Student: The target, a DUF493 domain-containing protein from Acidobacteriota, ends in a leucine that lies right in the site this nanobody is modelled to cover.

The target sequence is MTTCPRPEQTFPQRVPFKIIGRGADMDPAAMAALIQTHLGPQPEADRAHGTAAKGAYTSYTFWVTLPHADAEAPLRAALQGLPGVVMQL

The starting nanobody is QLQLQESGPGLVKPSETLSLTCTVSGGSVITVGYVWGWIRQPPGKGLEWIGHIFFSGFTNYNPSLENRVTISVDTSKNQFSLKLSSVTAADTAVYYCARISVAYLLITHRGQGTLVTVSS

The predicted pose of the binder on its target:
């Protein structure tokens, strides 16, 4: 019985990162700087971020272009260490 | 035709570890833009988010459970798993695995659920 191959993800690929935490403690410029440090310059259209707020919590959304599968975890770990960050999606 | 199916023991003794596996078919756990989550519903109560994992292995957990929960992914088997240690009767619930779209913040697919009873 031949197992169907699982679809491979194609890289580079543009994906959303949502960074959620206490808005007073977070700095989206620091997030953008970490993204650039880990992944290099992002397309101009993706250098801005989305923002949404609910009570004491704020969500920042960055569209990032991941160059390969192994790039995600180190960037997520760095982002999690920033002040005020509680959760990522 | 992505499908998620929970598997594991339906009965767990107090103080032991609840262990569940979600098998993904018709799609891949290595799919960016999604997270893979565990959710539960105790009898007569609402849904409770347990945690989620990215294909890369990075995890976020519900703070109320984080000392007892481990979520892992096995990409070679196209599966992700839940371990909840030191269970009590309060952990009796229907457990669901789910795929969650990051862009839309919604469950795109969910398993049928499996009842896990914690009892002597």
């Amino acid at each position: 019985m031949t197992t169907c191959p699982r679809p491979e993800q194609t890289f580079p690929q543009r994906v959303p990162f949502k960074i959620i935490g206490r808005g007073a403690d977070m700095d989206p410029a620091a997030m953008a700087a970490l993204i650039q440090t880990h992944l290099g310059p992002q397309p101009e259209a993706d250098r801005a971020h989305g923002t949404a707020a609910k009570g004491a919590y704020t969500s920042y959304t960055f569209w990032v272009t991941l160059p390969h599968a192994d790039a995600e975890a180190p960037l997520r770990a760095a982002l999690q260490g920033l002040p005020g960050v509680v959760m990522q999606l | 035709q992505l499908q998620l199916q929970e598997s594991g023991p339906g009965l767990v003794k107090p103080s032991e570890t609840l262990s569940l596996t979600c098998t993904v078919s018709g799609g891949s756990v290595i799919t960016v833009g999604y997270v893979w989550g565990w959710i539960r519903q105790p009898p007569g109560k609402g849904l409770e988010w347990i945690g989620h994992i990215f294909f890369s292995g990075f995890t976020n957990y519900n703070p109320s459970l984080e000392n007892r929960v481990t979520i892992s992914v096995d990409t070679s088997k196209n599966q992700f798993s839940l371990k909840l240690s030191s269970v009590t009767a309060a952990d009796t619930a229907v457990y669901y695995c789910a795929r969650i779209s990051v862009a839309y913040l919604l469950i795109t697919h969910r398993g049928q659920g499996t009842l896990v009873t914690v009892s002597s």

How does it meet that leucine?

Tutor: Numbering sequentially along each chain, with no antibody scheme, that is target Leu89, on a strand. Around it gather the binder's His52 and Phe54 from CDR2, and Val102 and Leu105 from CDR3. CDR2 also reaches a neighbouring target helix. All structures and mutation effects here come from computation, not measurement.

Student: Take binder threonine 31 to tyrosine, valine 32 to tyrosine and histidine 52 to glutamine. Does this mutant bind more poorly, as my colleague thinks?

Tutor: Yes, by prediction. Val32 in CDR1 rests against target Gln13 and Val15, while Thr31 has no steady partner. His52 touches target Met87 and Leu89 and hydrogen-bonds to the Gln88 backbone. Glutamine may not reproduce that ring's fit, but the mutant cannot be placed reliably, so its contacts are unknown.

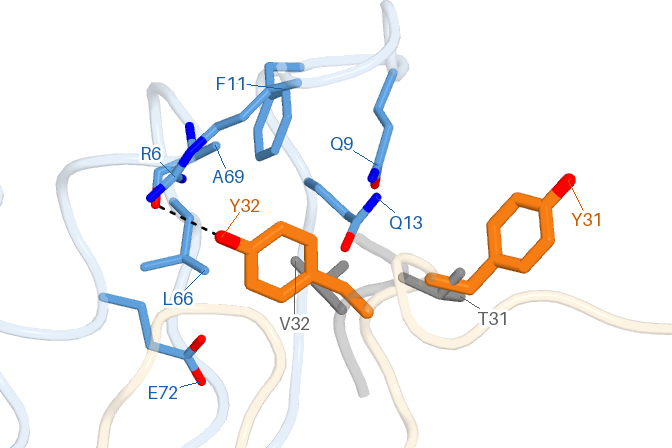
Valine 32 and threonine 31 to tyrosine near target Gln9, Phe11 and Gln13, with old side chains gray, new ones orange and target residues blue. Each close-up shows one of several predicted models, with close polar atoms joined by dashes; the text follows the consensus of the predictions, so the two can differ.

Student: What is your best estimate for histidine 52 to methionine with asparagine 60 to isoleucine?

Tutor: Binding weakens, by this estimate, and no dependable pose emerges. Both original residues touch target Met87 and hydrogen-bond to the Gln88 backbone. Hydrophobic replacements probably leave that strand's polar groups unsatisfied.

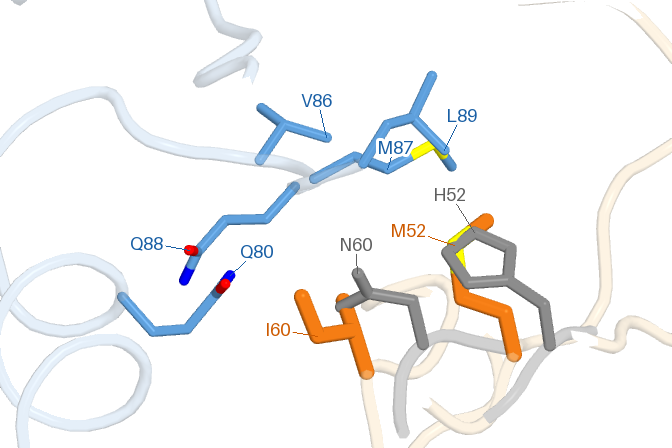
Asparagine 60 to isoleucine and histidine 52 to methionine beside target Met87, Gln88 and Leu89.

Student: Would you keep isoleucine 30 to threonine, phenylalanine 58 to glutamine, valine 102 to glutamine and leucine 105 to tryptophan?

Tutor: Drop them; predicted binding suffers. Phe58 covers the target helix at Arg76, Ala77 and Gln80, while Val102 and Leu105 share target Lys18 and Leu89. The new arrangement is uncertain, but the glutamines may sacrifice hydrophobic contact, and tryptophan may crowd the strands.

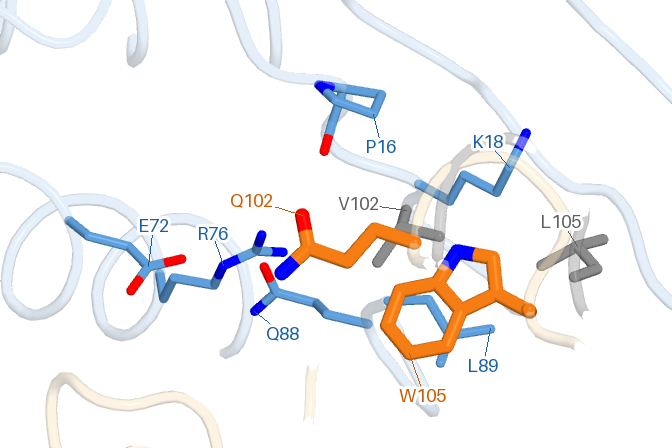
Leucine 105 to tryptophan and valine 102 to glutamine, overlaid on the earlier pose by target Pro16, Lys18 and Leu89.

Student: Does isoleucine 30 to serine with phenylalanine 54 to tyrosine lose affinity?

Tutor: Yes, predicted affinity falls. Ile30 only grazes target Gln9, but Phe54 sits among target Glu72, Arg76, Gln88 and Leu89. An added hydroxyl might not fit there, though no trustworthy structure shows it.

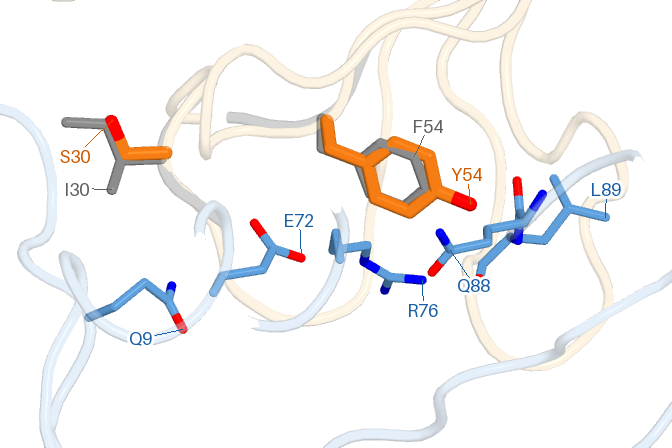
Phenylalanine 54 to tyrosine and isoleucine 30 to serine, overlaid on the earlier pose with target Gln9, Glu72 and Arg76.

Student: Would I regret ordering serine 28 to tyrosine with phenylalanine 54 to aspartate?

Tutor: Probably; modelled binding worsens, and the placement is unresolved. Ser28 merely brushes target Arg6. Aspartate might seem a partner for target Arg76, but it removes the ring and could be repelled by target Glu72.

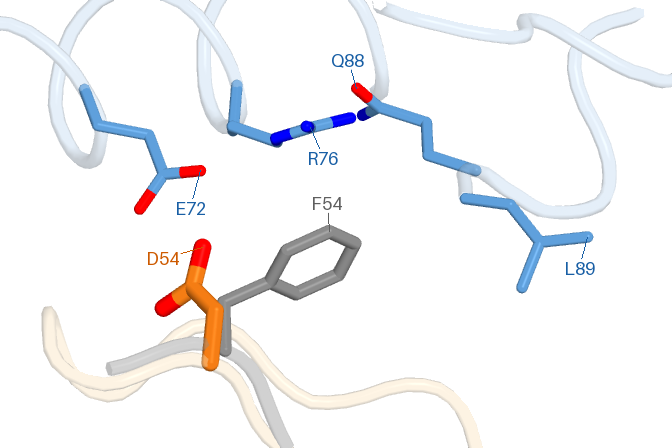
Phenylalanine 54 to aspartate, overlaid on the earlier pose among target Glu72, Arg76, Gln88 and Leu89.

Student: After valine 32 to asparagine, phenylalanine 58 to glutamine, asparagine 60 to alanine and valine 102 to tyrosine, does it bind more or less avidly?

Tutor: Less avidly, the prediction suggests, with no settled pose. Alanine cannot make Asn60's side-chain hydrogen bond, and glutamine lacks Phe58's broad face for the target helix. Any of the four could contribute.

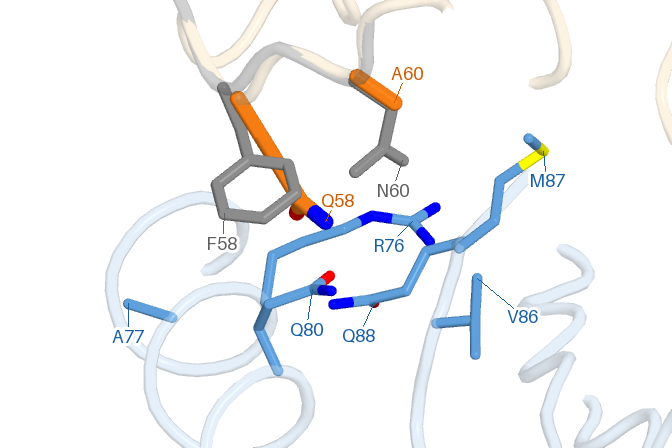
Phenylalanine 58 to glutamine and asparagine 60 to alanine, overlaid on the earlier pose near target Arg76, Gln80 and Gln88.

Student: Consider phenylalanine 54 to lysine, serine 56 to tryptophan, valine 102 to tyrosine and alanine 103 to isoleucine. My colleague expects poorer binding; do you?

Tutor: Yes, the prediction agrees. Ser56 hydrogen-bonds to target Glu72, which bulky tryptophan would probably disrupt, and lysine brings positive charge near target Arg76. Ala103 only skims target Pro16 and Lys18, and without a reliable pose, isoleucine's effect is unclear.

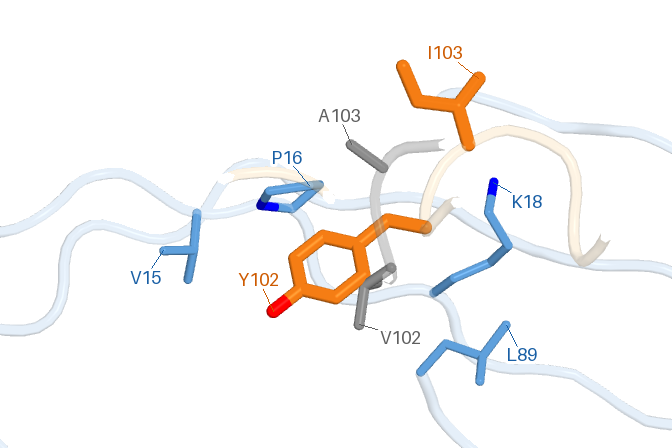
Valine 102 to tyrosine and alanine 103 to isoleucine near target Val15, Pro16, Lys18 and Leu89.

Student: Do phenylalanine 54 to lysine, phenylalanine 55 to histidine and valine 102 to isoleucine strengthen, weaken or preserve binding?

Tutor: They weaken it, as computed, and leave the geometry in doubt. Phe55 leans on target Ala69 and Glu72, and histidine is less hydrophobic. Lysine near target Arg76 is again a suspect, though never tested alone.

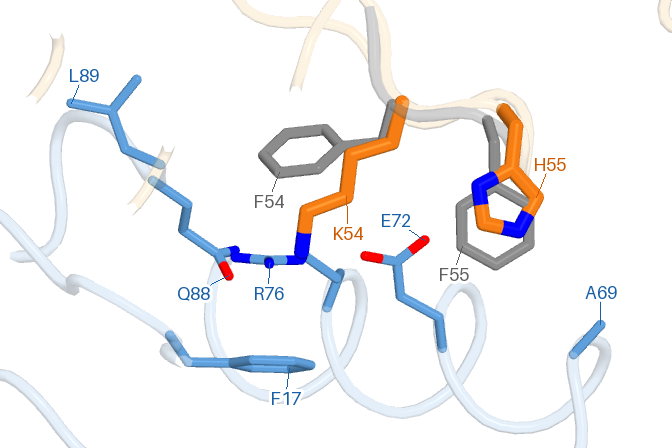
Phenylalanine 54 to lysine and phenylalanine 55 to histidine, overlaid on the earlier pose by target Ala69, Glu72 and Arg76.

Student: Keep or drop threonine 31 to asparagine, valine 32 to tryptophan, phenylalanine 58 to leucine and valine 102 to tyrosine?

Tutor: Drop them; binding is expected to suffer, so the start remains the working design. No clear pose emerges. Large aromatics may not fit where the valines meet target Val15 and Pro16, and leucine may cover the helix less well.

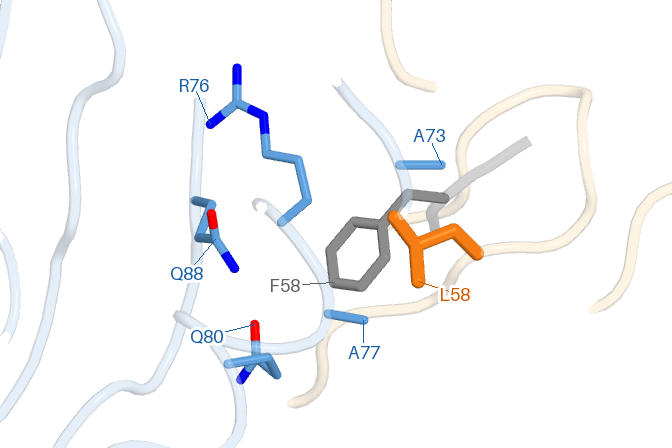
Phenylalanine 58 to leucine beside target Arg76, Ala77 and Gln80.

Student: Does alanine 103 to valine with leucine 105 to methionine lose affinity?

Tutor: No, it gains a great deal of predicted affinity and becomes the working design. Where alanine hardly reaches the target, Val103 nestles against target Pro16 and Trp63. Met105 retains leucine's contacts with target Lys18 and Leu89. Valine's added hydrophobic contact is a plausible cause, but the two mutations share the credit.

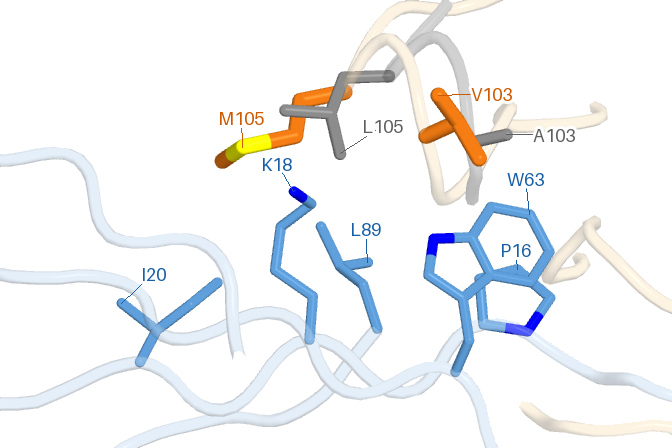
Leucine 105 to methionine and alanine 103 to valine among target Pro16, Lys18, Ile20, Trp63 and Leu89.

Student: Would I regret isoleucine 30 to serine, valine 32 to glycine, phenylalanine 54 to valine and serine 101 to asparagine?

Tutor: No, predicted binding improves, and all four carry forward. Val54 keeps only target Arg76, CDR1 loosens from target Gln9, Gln13 and Val15, and position 101 has no steady contact either way. Phe55 also leaves the helix, and Phe58 trades target Ala77 for Gln88. Meanwhile, Val103 gains a backbone hydrogen bond to target Lys18, and Met105 reaches target Ile20. Perhaps smaller side chains let the binder settle toward the strands.

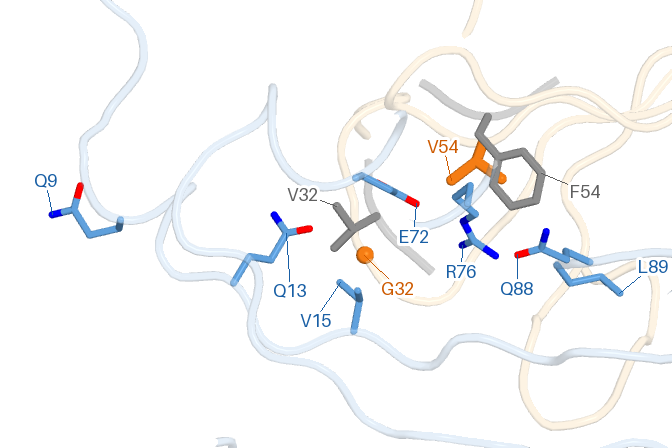
Phenylalanine 54 to valine and valine 32 to glycine with target Gln13, Val15, Arg76 and Leu89.

Student: After phenylalanine 55 to proline and isoleucine 107 to threonine, is binding more or less avid?

Tutor: Far less avid, in the model, with no credible pose. Phe55 now just grazes target Phe11, and Ile107 in CDR3 has no stable contact, so the contacts don't explain it.

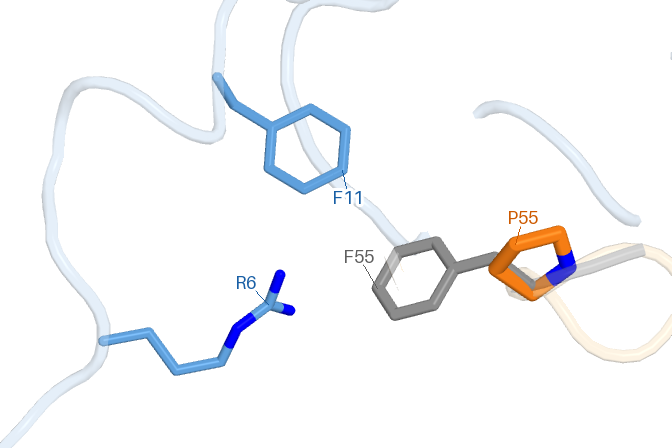
Phenylalanine 55 to proline, overlaid on the earlier pose near target Arg6 and Phe11.

Student: For valine 29 to isoleucine, phenylalanine 55 to proline and leucine 106 to lysine, my colleague expects poorer binding. Is that so?

Tutor: No, it is predicted to bind more strongly, and becomes the working design. None of the new residues touches the target steadily, so loop shape may be responsible. Since proline is tolerated here, threonine 107 looks the likelier trouble in the previous mutant.

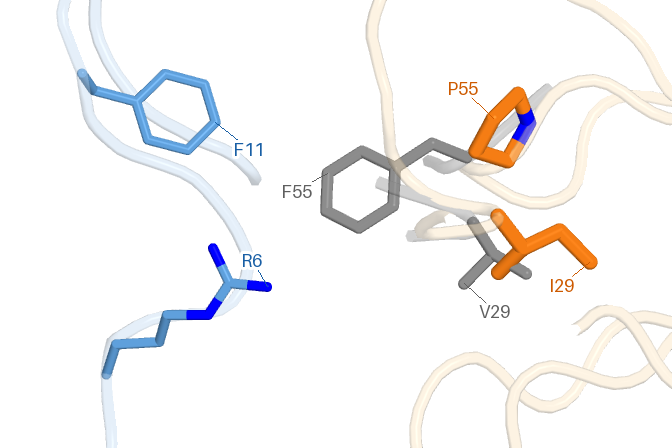
Phenylalanine 55 to proline and valine 29 to isoleucine with target Arg6 and Phe11.

Student: What is your estimate for glycine 32 to alanine, valine 54 to phenylalanine, proline 55 to alanine and valine 103 to alanine?

Tutor: Binding weakens greatly, by this estimate, and the mutant has no convincing placement. Shortening Val103 probably gives up its hold on target Pro16 and Trp63, while restoring the ring beside target Arg76 may oppose the adjusted fit.

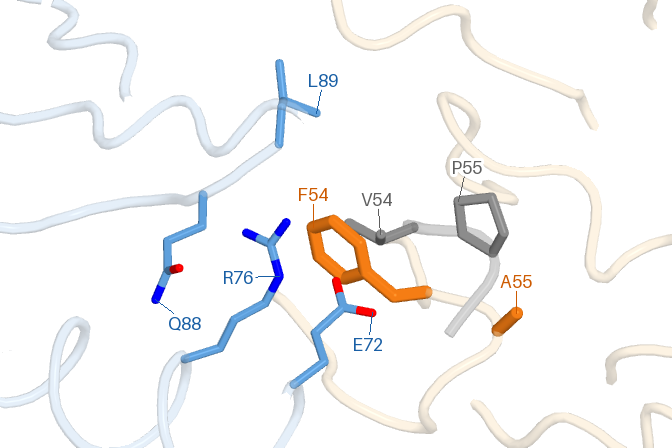
Valine 54 to phenylalanine and proline 55 to alanine near target Glu72, Arg76, Gln88 and Leu89.

Student: Would you keep glycine 32 to leucine, glycine 33 to valine and asparagine 60 to serine?

Tutor: Drop them; computed binding suffers. Leu32 meets target Gln13 and Val15, and Val33 meets target Pro16, where the glycines scarcely reach. Ser60 preserves asparagine's contacts, hydrogen bond included. However, His52 loses target Met87, so the CDR1 bulk may displace a more useful contact.

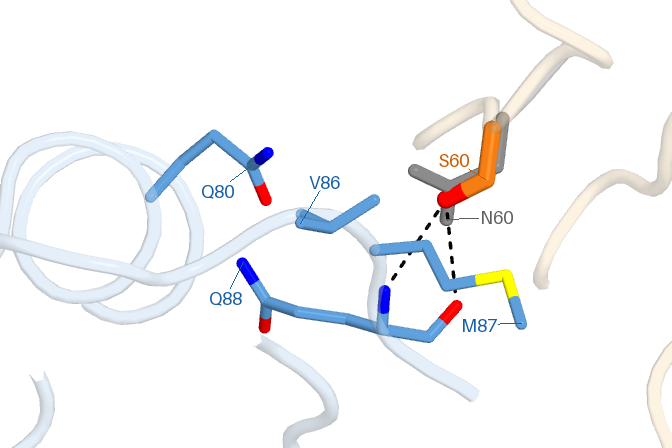
Asparagine 60 to serine beside target Val86, Met87 and Gln88.

Student: Is affinity lost with serine 28 to lysine, valine 54 to isoleucine, phenylalanine 58 to histidine and asparagine 60 to serine?

Tutor: Yes, the predicted loss is large, and the pose is uncertain. Ser28 only brushes target Glu8, whereas Phe58 lies against target Arg76, Gln80 and Gln88. Polar histidine may fit poorly there, especially with a larger residue 54 also approaching Arg76.

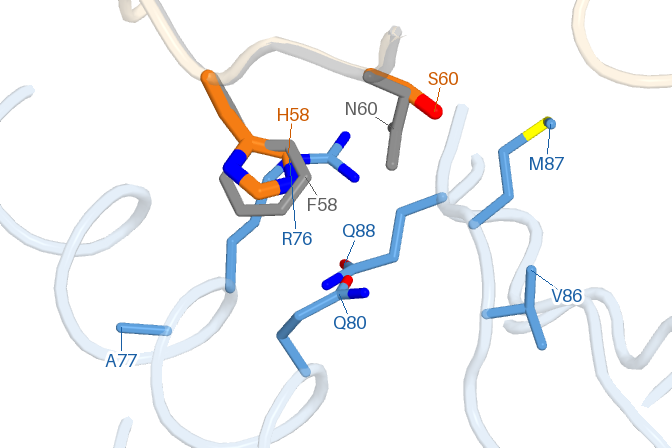
Phenylalanine 58 to histidine and asparagine 60 to serine, overlaid on the earlier pose by target Arg76, Gln80 and Gln88.

Student: Would I regret ordering glycine 33 to tyrosine, phenylalanine 58 to valine and asparagine 60 to glycine?

Tutor: Probably; modelled binding gets much worse. The new contacts can't be read, but the mutant removes both the ring on the target helix and the side chain bonded to target Gln88. Tyrosine could also crowd target Pro16.

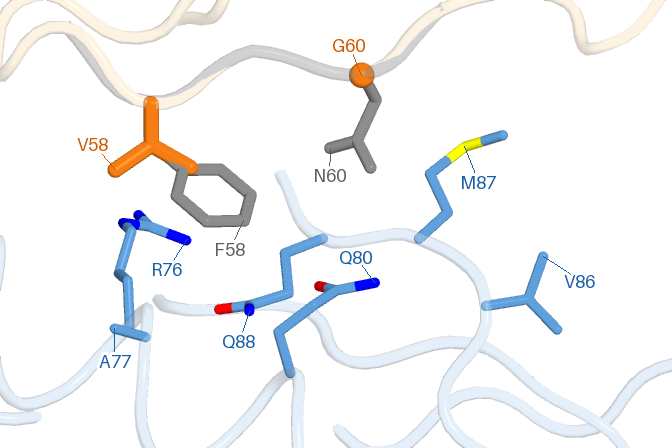
Phenylalanine 58 to valine and asparagine 60 to glycine, overlaid on the earlier pose near target Arg76, Met87 and Gln88.

Student: After valine 35 to serine, valine 54 to leucine and proline 55 to tyrosine, does it bind more or less avidly?

Tutor: Much less avidly, by prediction, with no well-defined pose. Val35 in CDR1 touches target Leu89, and serine is a poor hydrophobic partner. Leucine may crowd target Arg76, and replacing Pro55 may reshape CDR2.

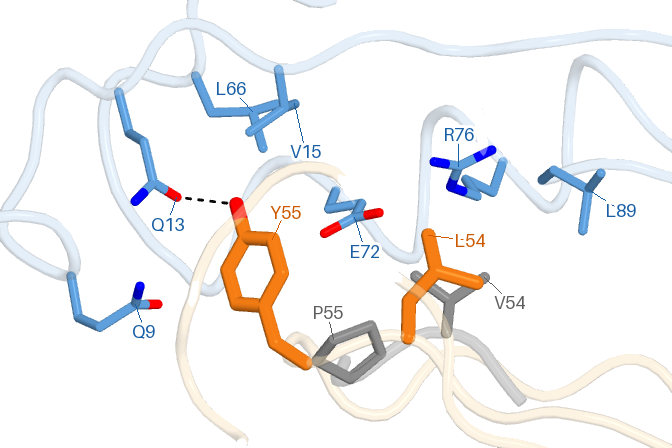
Valine 54 to leucine and proline 55 to tyrosine with target Gln13, Glu72, Arg76 and Leu89.

Student: Which design comes out best?

Tutor: The working design, predicted to bind far better than the start. It carries Ile29, Ser30, Gly32, Val54, Pro55, Asn101, Val103, Met105 and Lys106. In its modelled complex, Ser30 does touch target Gln9, with a backbone hydrogen bond.

Its sequence is QLQLQESGPGLVKPSETLSLTCTVSGGSISTGGYVWGWIRQPPGKGLEWIGHIVPSGFTNYNPSLENRVTISVDTSKNQFSLKLSSVTAADTAVYYCARINVVYMKITHRGQGTLVTVSS

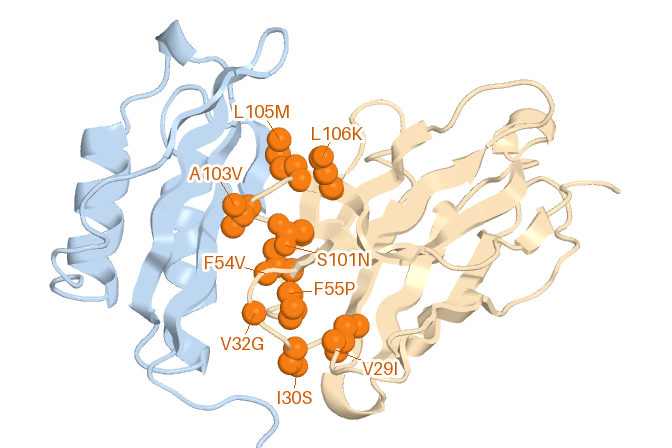
The whole final complex, with the target pale blue, the binder pale orange and side chains that differ from the start as orange spheres.

Student: So what does this target want from a binder?

Tutor: The predictions favor hydrophobic cover for its strands: binder Val35, Val102 and Met105 around target Leu89, framework Trp49 on target Met87, and Val103 against target Pro16 and Trp63. They favor hydrogen-bonding side chains, His52 and Asn60, for the target's Gln88 backbone. Along the helix, they favor aromatic Phe58 and compact Val54 at target Arg76, with small, polar Ser56 bonding to target Glu72.

Because the mutations come in groups, individual preferences remain inferences. Still, the predictions disfavor mutants with charge at binder position 54, extra bulk at 32, 33 or 102, a replacement for Phe58, or no way to hydrogen-bond to the target's last strand.